Side-chain swaps in a minibinder against cytochrome c

Target, cytochrome c from Pseudomonadota: MQASLRISVVFCALAAAQIASAQDRSSIGAGAEVYQTHCAACHGERLVNTGSTFDLRRLRADERPRFDKATKEGKGQMPAWGGVLSAEEFDQLWAYVRSKADD

Starting binder: SLAARVAAAESMSNEEFEELAREVAEFLERRGQPLLARAAEQHYRVFRPPRRDRRRNRRLRRSFRRHFRDRLQ

Predicted complex (target, then binder):
């Protein structure tokens, strides 16, 4: 009886974790498509750096503000994306970059 | 001129704009600017399906004009 109540609480927690994981995978997938369409030619296919641009895999988890500034405002030869991509697409790009990060 | 066509990018059809972006990329490649050439060709692909994304595609052309207008010298 006590085990049944504790199993129910654990099951709800596991279910919440599975939903969050599915959302993360969906965002990573969407981010990969945005990246492939707009970024990969310069930053490398699947984030495998080609040596001529900043290696996005080196961005640390706490560097979202650095990522946002560079992508939204542009930097050097990289165009500004802030007027073109949606806030959701920037979130999806970040999720994709984080999925391959080397930290 | 290529510069004049870039200035008119917002009035182009999607097919005309993608062709312009390819021509700008070829120009930049010949000028020894391959990173800018890749930016022109890859960053400025029209969003699909184009009817649903018409507003974003207009903003894309505007961004393209702003970024490349002064880089074709």
């Amino acid at each position: 009886m006590q085990a049944s109540l504790r199993i129910s609480v654990v099951f709800c927690a596991l279910a919440a974790a599975q939903i969050a994981s599915a959302q993360d995978r969906s965002s990573i997938g969407a981010g990969a498509e945005v990246y492939q369409t707009h970024c990969a030619a310069c930053h490398g296919e699947r984030l495998v750096n080609t040596g001529s641009t900043f290696d996005l895999r080196r961005l640390r988890a706490d560097e979202r503000p650095r990522f946002d500034k560079a992508t939204k405002e542009g930097k050097g030869q990289m165009p500004a994306w802030g007027g073109v991509l949606s806030a959701e697409e920037f979130d999806q790009l970040w999720a994709y970059v984080r999925s391959k990060a080397d930290d | 001129s290529l510069a004049a066509r870039v200035a008119a990018a917002e009035s182009m059809s999607n097919e005309e704009f993608e062709e312009l972006a390819r021509e700008v990329a070829e120009f930049l490649e010949r000028r020894g600017q391959p990173l800018l050439a890749r930016a022109a060709e890859q960053h400025y692909r029209v969003f699909r399906p184009p009817r649903r994304d018409r507003r974003r595609n207009r903003r894309l052309r505007r961004s393209f004009r702003r970024h490349f207008r002064d880089r074709l010298q």

Every structure and binding effect described here was a computational prediction, and none was measured.

1. When Q42S/H43I/Y44F was introduced into the starting binder, the first template, the predicted verdict for binding was a large impairment. In the template's third helix, Q42 had rested against target A41, H43 and Y44 had lain against target P79, and H43 had also touched and hydrogen-bonded to target W81. The variant could not be placed reliably on the target. Isoleucine's side chain cannot form that hydrogen bond, but the joint swap left the cause unresolved.

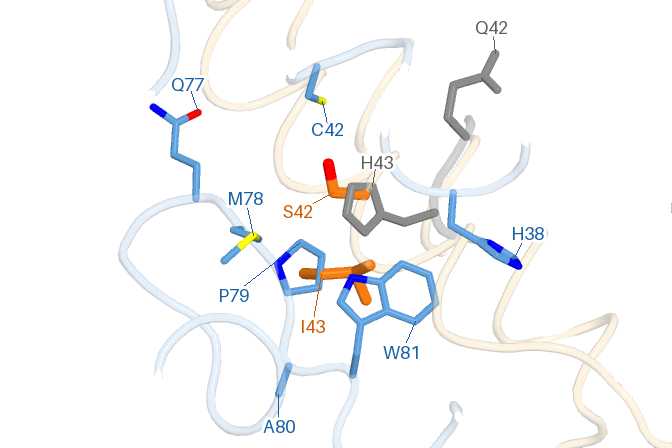
Binder swaps H43I and Q42S overlaid on the template's pose, with old side chains in gray, new ones in orange, and target residues including H38, P79 and W81 in blue. Throughout, dashed lines are the polar contacts of just the one model drawn; a bond that most other predictions lack is treated as absent in the text.

2. Our model suggested that L35H greatly hindered recognition of the target. Binder L35, in the third helix, had leaned on target T53, and with histidine there no dependable complex emerged. A polar ring probably made a poor substitute for leucine's flexible, nonpolar side chain.

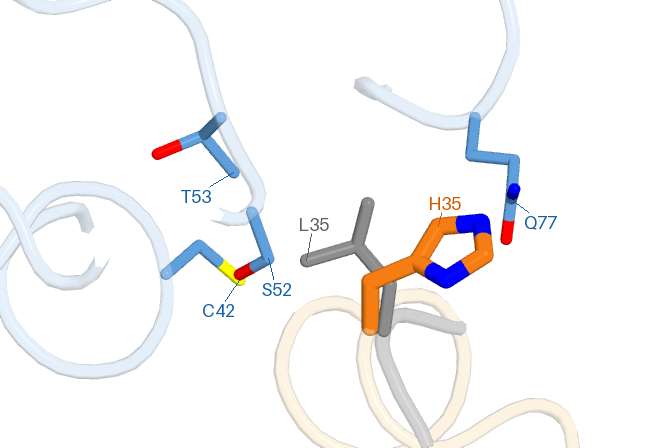
Binder swap L35H overlaid on the template's pose, beside target C42, S52, T53 and Q77.

3. With R38M/H43V/R56N in place, recognition of the target was predicted to deteriorate. Binder R38 had contacted target C42, binder H43 had engaged target P79 and W81, and binder R56, in the fourth helix, had formed a salt bridge with target E89. The variant's placement was uncertain. Losing the charge pair or shortening residue 43 could have contributed, but neither was isolated.

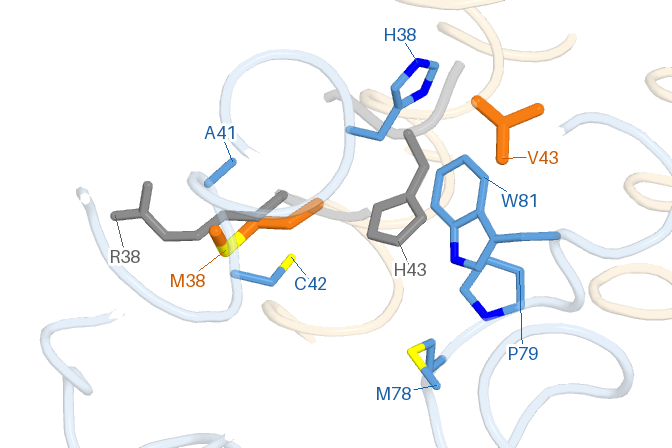
Binder swaps H43V and R38M, with target residues including A41, C42, P79 and W81.

4. A look at Q42L showed that it left predicted binding about where it was. Binder Q42 had touched target A41, whereas leucine settled against target W81. Trading one neighbor for another apparently brought no net benefit, and the template stayed as it was.

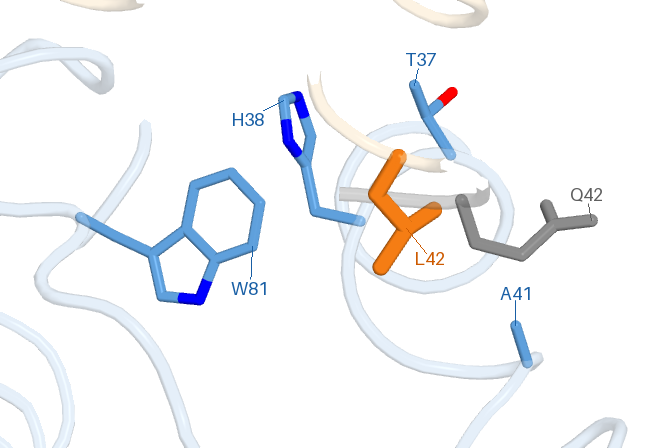
Binder swap Q42L beside target T37, H38, A41 and W81.

5. R59P/R71E versus the template was logged as far worse in predicted binding. Binder R59 had lain against target G83, and binder R71, in the loop after the fourth helix, had hydrogen-bonded to the backbone of target G76. No trustworthy arrangement was found for the variant. Proline may have distorted the fourth helix, and glutamate cannot replace arginine as a hydrogen-bond donor, so either swap could have been responsible.

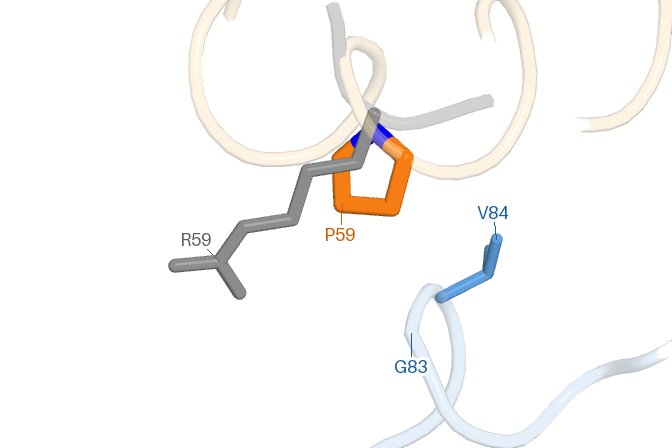
Binder swap R59P overlaid on the template's pose, near target G83 and V84.

6. When L35K/L36E/L60I was introduced, the computed verdict was a large impairment of binding. Binder L35, L36 and L60 had met target T53, Q77 and V84, respectively, with a backbone hydrogen bond also linking L36 to Q77. The model could not settle on a bound position. Charging two nonpolar contact sites was a plausible cause, although the altered branching at position 60 could also have mattered.

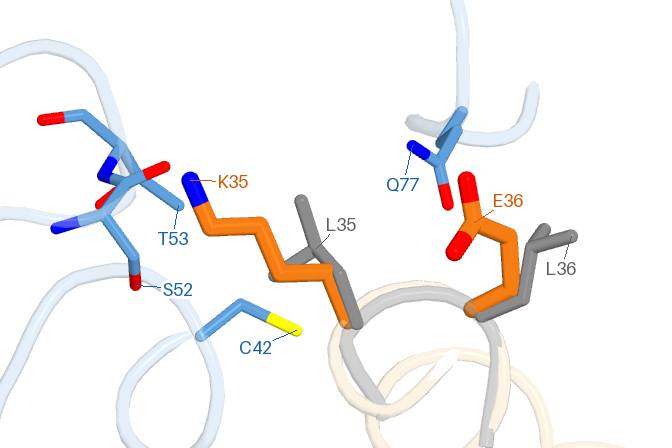
Binder swaps L35K and L36E overlaid on the template's pose, with target C42, S52, T53 and Q77.

7. Our model suggested that R71G severely hindered recognition of the target. Glycine removed the side chain that had hydrogen-bonded to the backbone of target G76, and the binder's position became uncertain. This swap stood alone, so it singled out binder R71 as important. The arginine may have anchored the end of the binder, and glycine may also have loosened the loop.

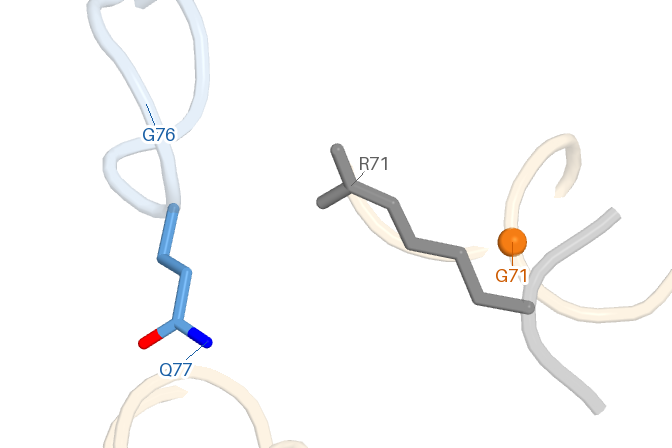
Binder swap R71G beside target G76 and Q77.

8. Once H43M was made, recognition of the target was predicted to improve. Methionine kept the packing against target P79 and W81 while giving up histidine's hydrogen bond to W81. Elsewhere, binder V46 came to touch target W81, and binder R56 reached target V84. A flexible, nonpolar side chain seemed to suit the proline and tryptophan rings, and the hydrogen bond appeared dispensable, which weakened it as an explanation for variant 1. This variant became the template.

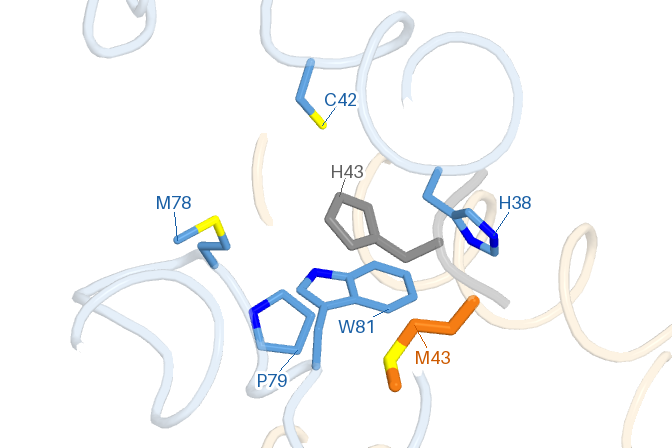
Binder swap H43M among target H38, C42, M78, P79 and W81.

9. A look at L35R/S63A showed that it greatly impaired predicted binding. In the template, binder L35 had nestled against target T53 and Q77, while binder S63, in the fourth helix, had hydrogen-bonded to the backbone of target A80. The variant gave no credible complex. Arginine brought charge to a nonpolar contact and alanine removed the bonding hydroxyl, but their effects could not be separated.

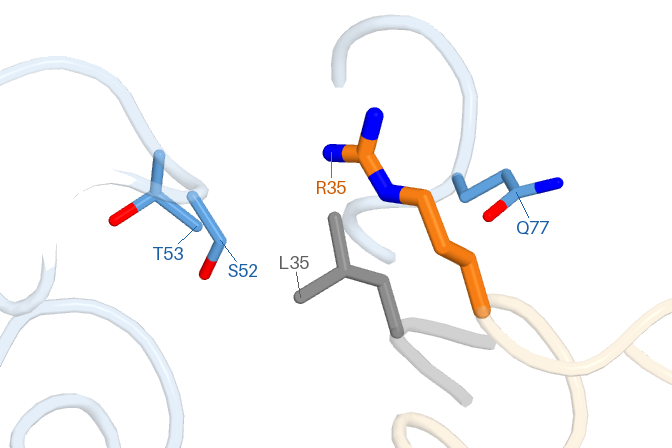
Binder swap L35R beside target S52, T53 and Q77.

10. Q42L/F47Q/R59Q versus the template was logged as far better in predicted binding. Binder Q42 had touched target H38 and hydrogen-bonded to the backbone of target T37, whereas leucine lay against both H38 and W81 of the target. Binder loop residue 47 had no lasting target contact in either the template or the variant, and binder residue 59 stayed against target G83. Binder R38 gained contact with target A41, while binder L36 lost its backbone hydrogen bond to target Q77 and binder M43 lost touch with target W81. Leucine against two aromatic rings may have helped, but Q42L alone had been neutral in the starting binder, so no single swap could be credited. All three were carried into the template.

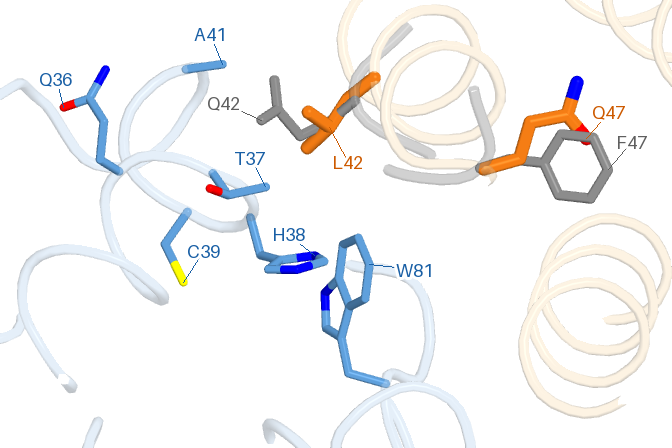
Binder swaps Q42L and F47Q, with target residues including T37, H38, A41 and W81.

11. When R55K/Q59A was introduced, the predicted verdict for binding was an improvement. Both sites lay in the binder's fourth helix, and neither arginine nor lysine at 55 held a persistent contact with the target. Alanine at 59 kept glutamine's contact with target G83 and added target V84. Its small size and preference for helices could have helped, though a contribution from K55 could not be excluded. The variant became the template.

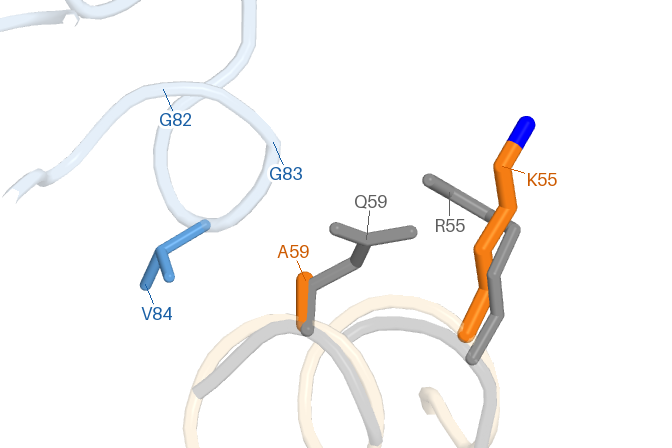
Binder swaps Q59A and R55K, with target G82, G83 and V84.

12. Our model suggested that M43Y/H67W strongly hindered recognition of the target. Tyrosine at 43 still touched target P79. Tryptophan at 67, in the fourth helix, kept histidine's packing against target Q77, M78 and P79 and reached target G74, but lost the hydrogen bond to the Q77 backbone. Binder R56 also lost its hydrogen bond to target H38, and binder A59 parted from target G83. The larger rings may have nudged the helix out of its close fit, though neither was tested alone.

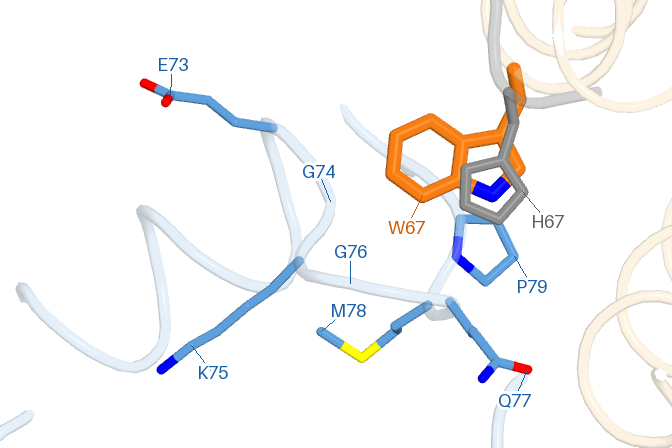
Binder swap H67W beside target residues including G74, Q77, M78 and P79.

13. With R56V/H67T in place, recognition of the target was predicted to deteriorate sharply. Binder R56 had lain against target V84, hydrogen-bonding to its backbone and to target H38, while binder H67 had held the target stretch from Q77 to P79. The variant took a different pose, with V56 against target R6 and T67 only grazing target L14 and A17. The shorter side chains probably could not sustain the original hydrogen bonds, leaving the binder without its usual anchors.

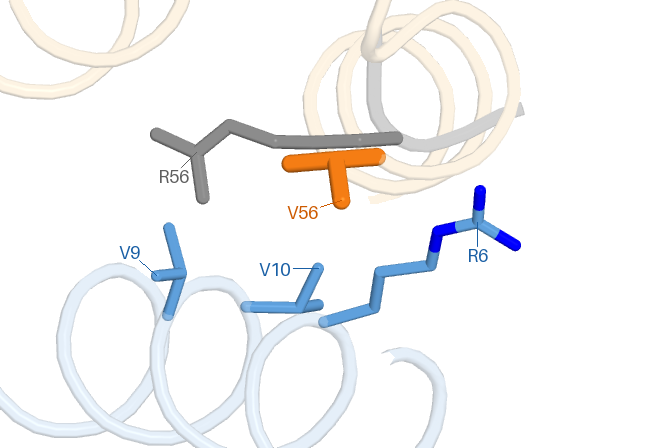
Binder swap R56V, with the template overlaid on the variant's pose, near target R6, V9 and V10.

14. A look at L36V showed that it scarcely moved predicted binding. Valine stayed against target Q77, as leucine had, and the backbone hydrogen bond to that residue returned. The position seemed to tolerate a smaller nonpolar side chain, but the restored bond brought no evident gain. The template kept L36.

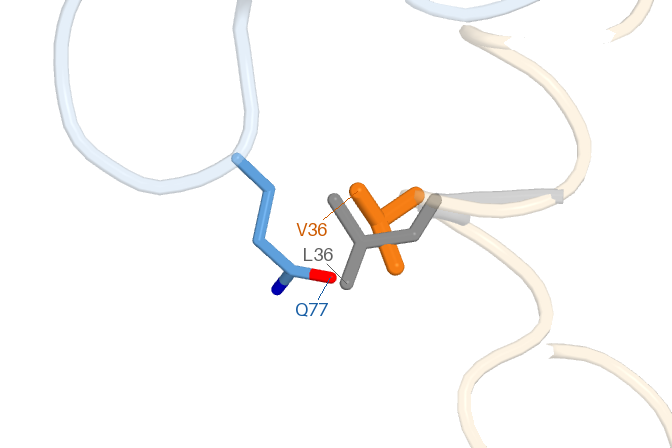
Binder swap L36V beside target Q77.

15. L35A/L60Y versus the template was logged as far worse in predicted binding. Binder L35 had fitted among target C42, T53 and Q77, and binder L60 had rested on target V84. The variant had no well-defined place on the target. Alanine may have left a gap at one site, or tyrosine may have crowded the other.

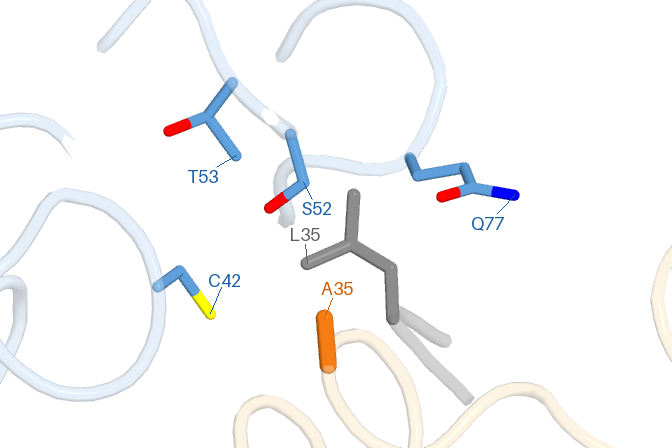
Binder swap L35A among target C42, S52, T53 and Q77.

16. When L35F/A59P/L60F was introduced, the computed verdict was a large impairment of binding. The swaps replaced the same two leucines along with binder A59, which had lain against target G83 and V84. The resulting complex was too uncertain for its contacts to be read. Phenylalanine preserved nonpolar character but added rigid bulk, and proline could have disrupted the fourth helix, so the aromatic swaps could not be judged separately.

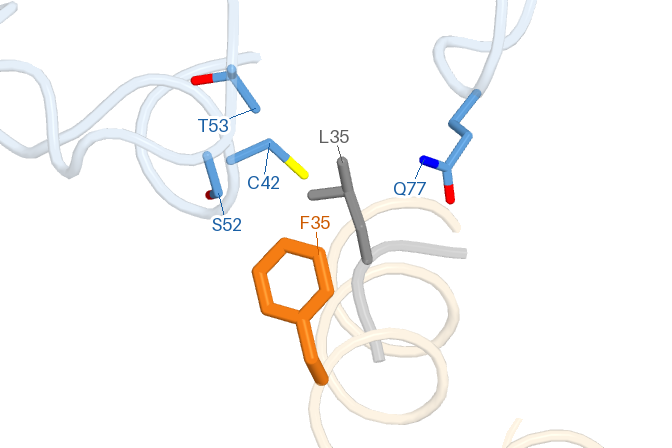
Binder swap L35F overlaid on the template's pose, with target C42, S52, T53 and Q77.

17. Our model suggested that A59E had little effect on recognition of the target. Glutamate remained against target G83 but lost alanine's contact with target V84. That contact therefore seemed dispensable, and was a doubtful explanation for the gain in variant 11. The template kept A59.

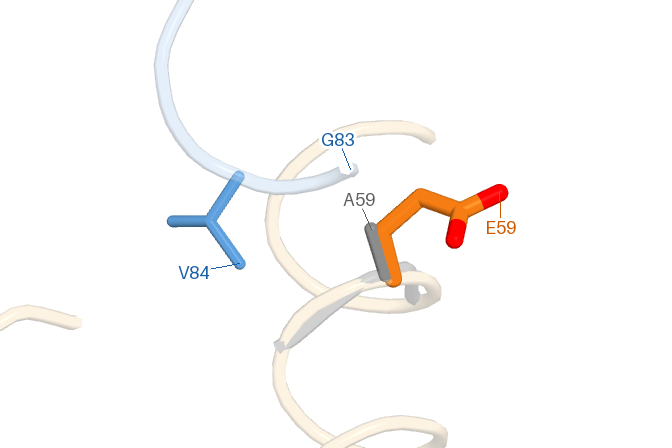
Binder swap A59E beside target G83 and V84.

The best design overall was variant 11, which carried Q42L/H43M/F47Q/R55K/R59A relative to the start. Its predicted binding was far better than the starting binder's, and its interface was modelled with confidence.

Final binder: SLAARVAAAESMSNEEFEELAREVAEFLERRGQPLLARAAELMYRVQRPPRRDRKRNRALRRSFRRHFRDRLQ

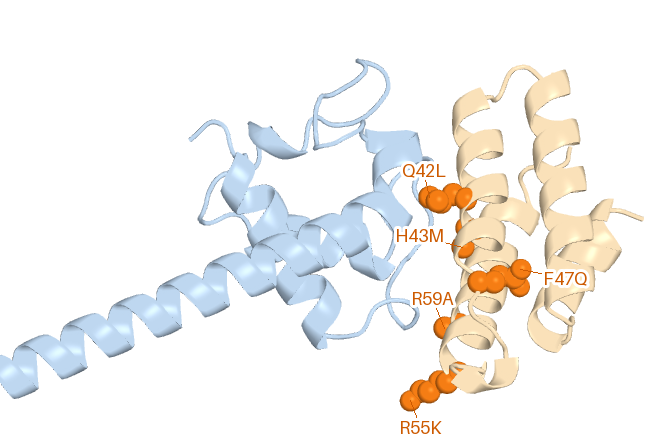
The whole final complex, with the target in pale blue, the binder in pale orange, and the side chains changed by Q42L/H43M/F47Q/R55K/R59A as orange spheres.

The predictions favored a largely nonpolar face on the binder's third helix. Binder L35 fitted among target C42, T53 and Q77, and either leucine or valine served at binder position 36. Binder A39 and M43 covered target P79, while binder L42 and V46 met target H38 and W81. Methionine at 43 was the only swap shown to improve predicted binding by itself. Along the fourth helix, binder L60 lay against target V84, and position 59 accepted alanine or glutamate about equally.

Around that face, the predictions favored keeping polar side chains able to reach the target's backbone: binder R38 to target A41, R56 to target V84, S63 to target A80, H67 to target Q77 and R71 to target G76. Binder R48 added a salt bridge with target E89. Of these, only R71 was tested alone, so the support for the others was less direct.

The predictions most clearly disfavored histidine at binder position 35 and glycine at 71, and every variant that replaced L35 fared far worse. On the weaker evidence of combined swaps, they also argued against proline at 59, bulkier aromatic rings at 43, 60 and 67, and shorter side chains in place of the hydrogen-bonding residues at 56, 63 and 67.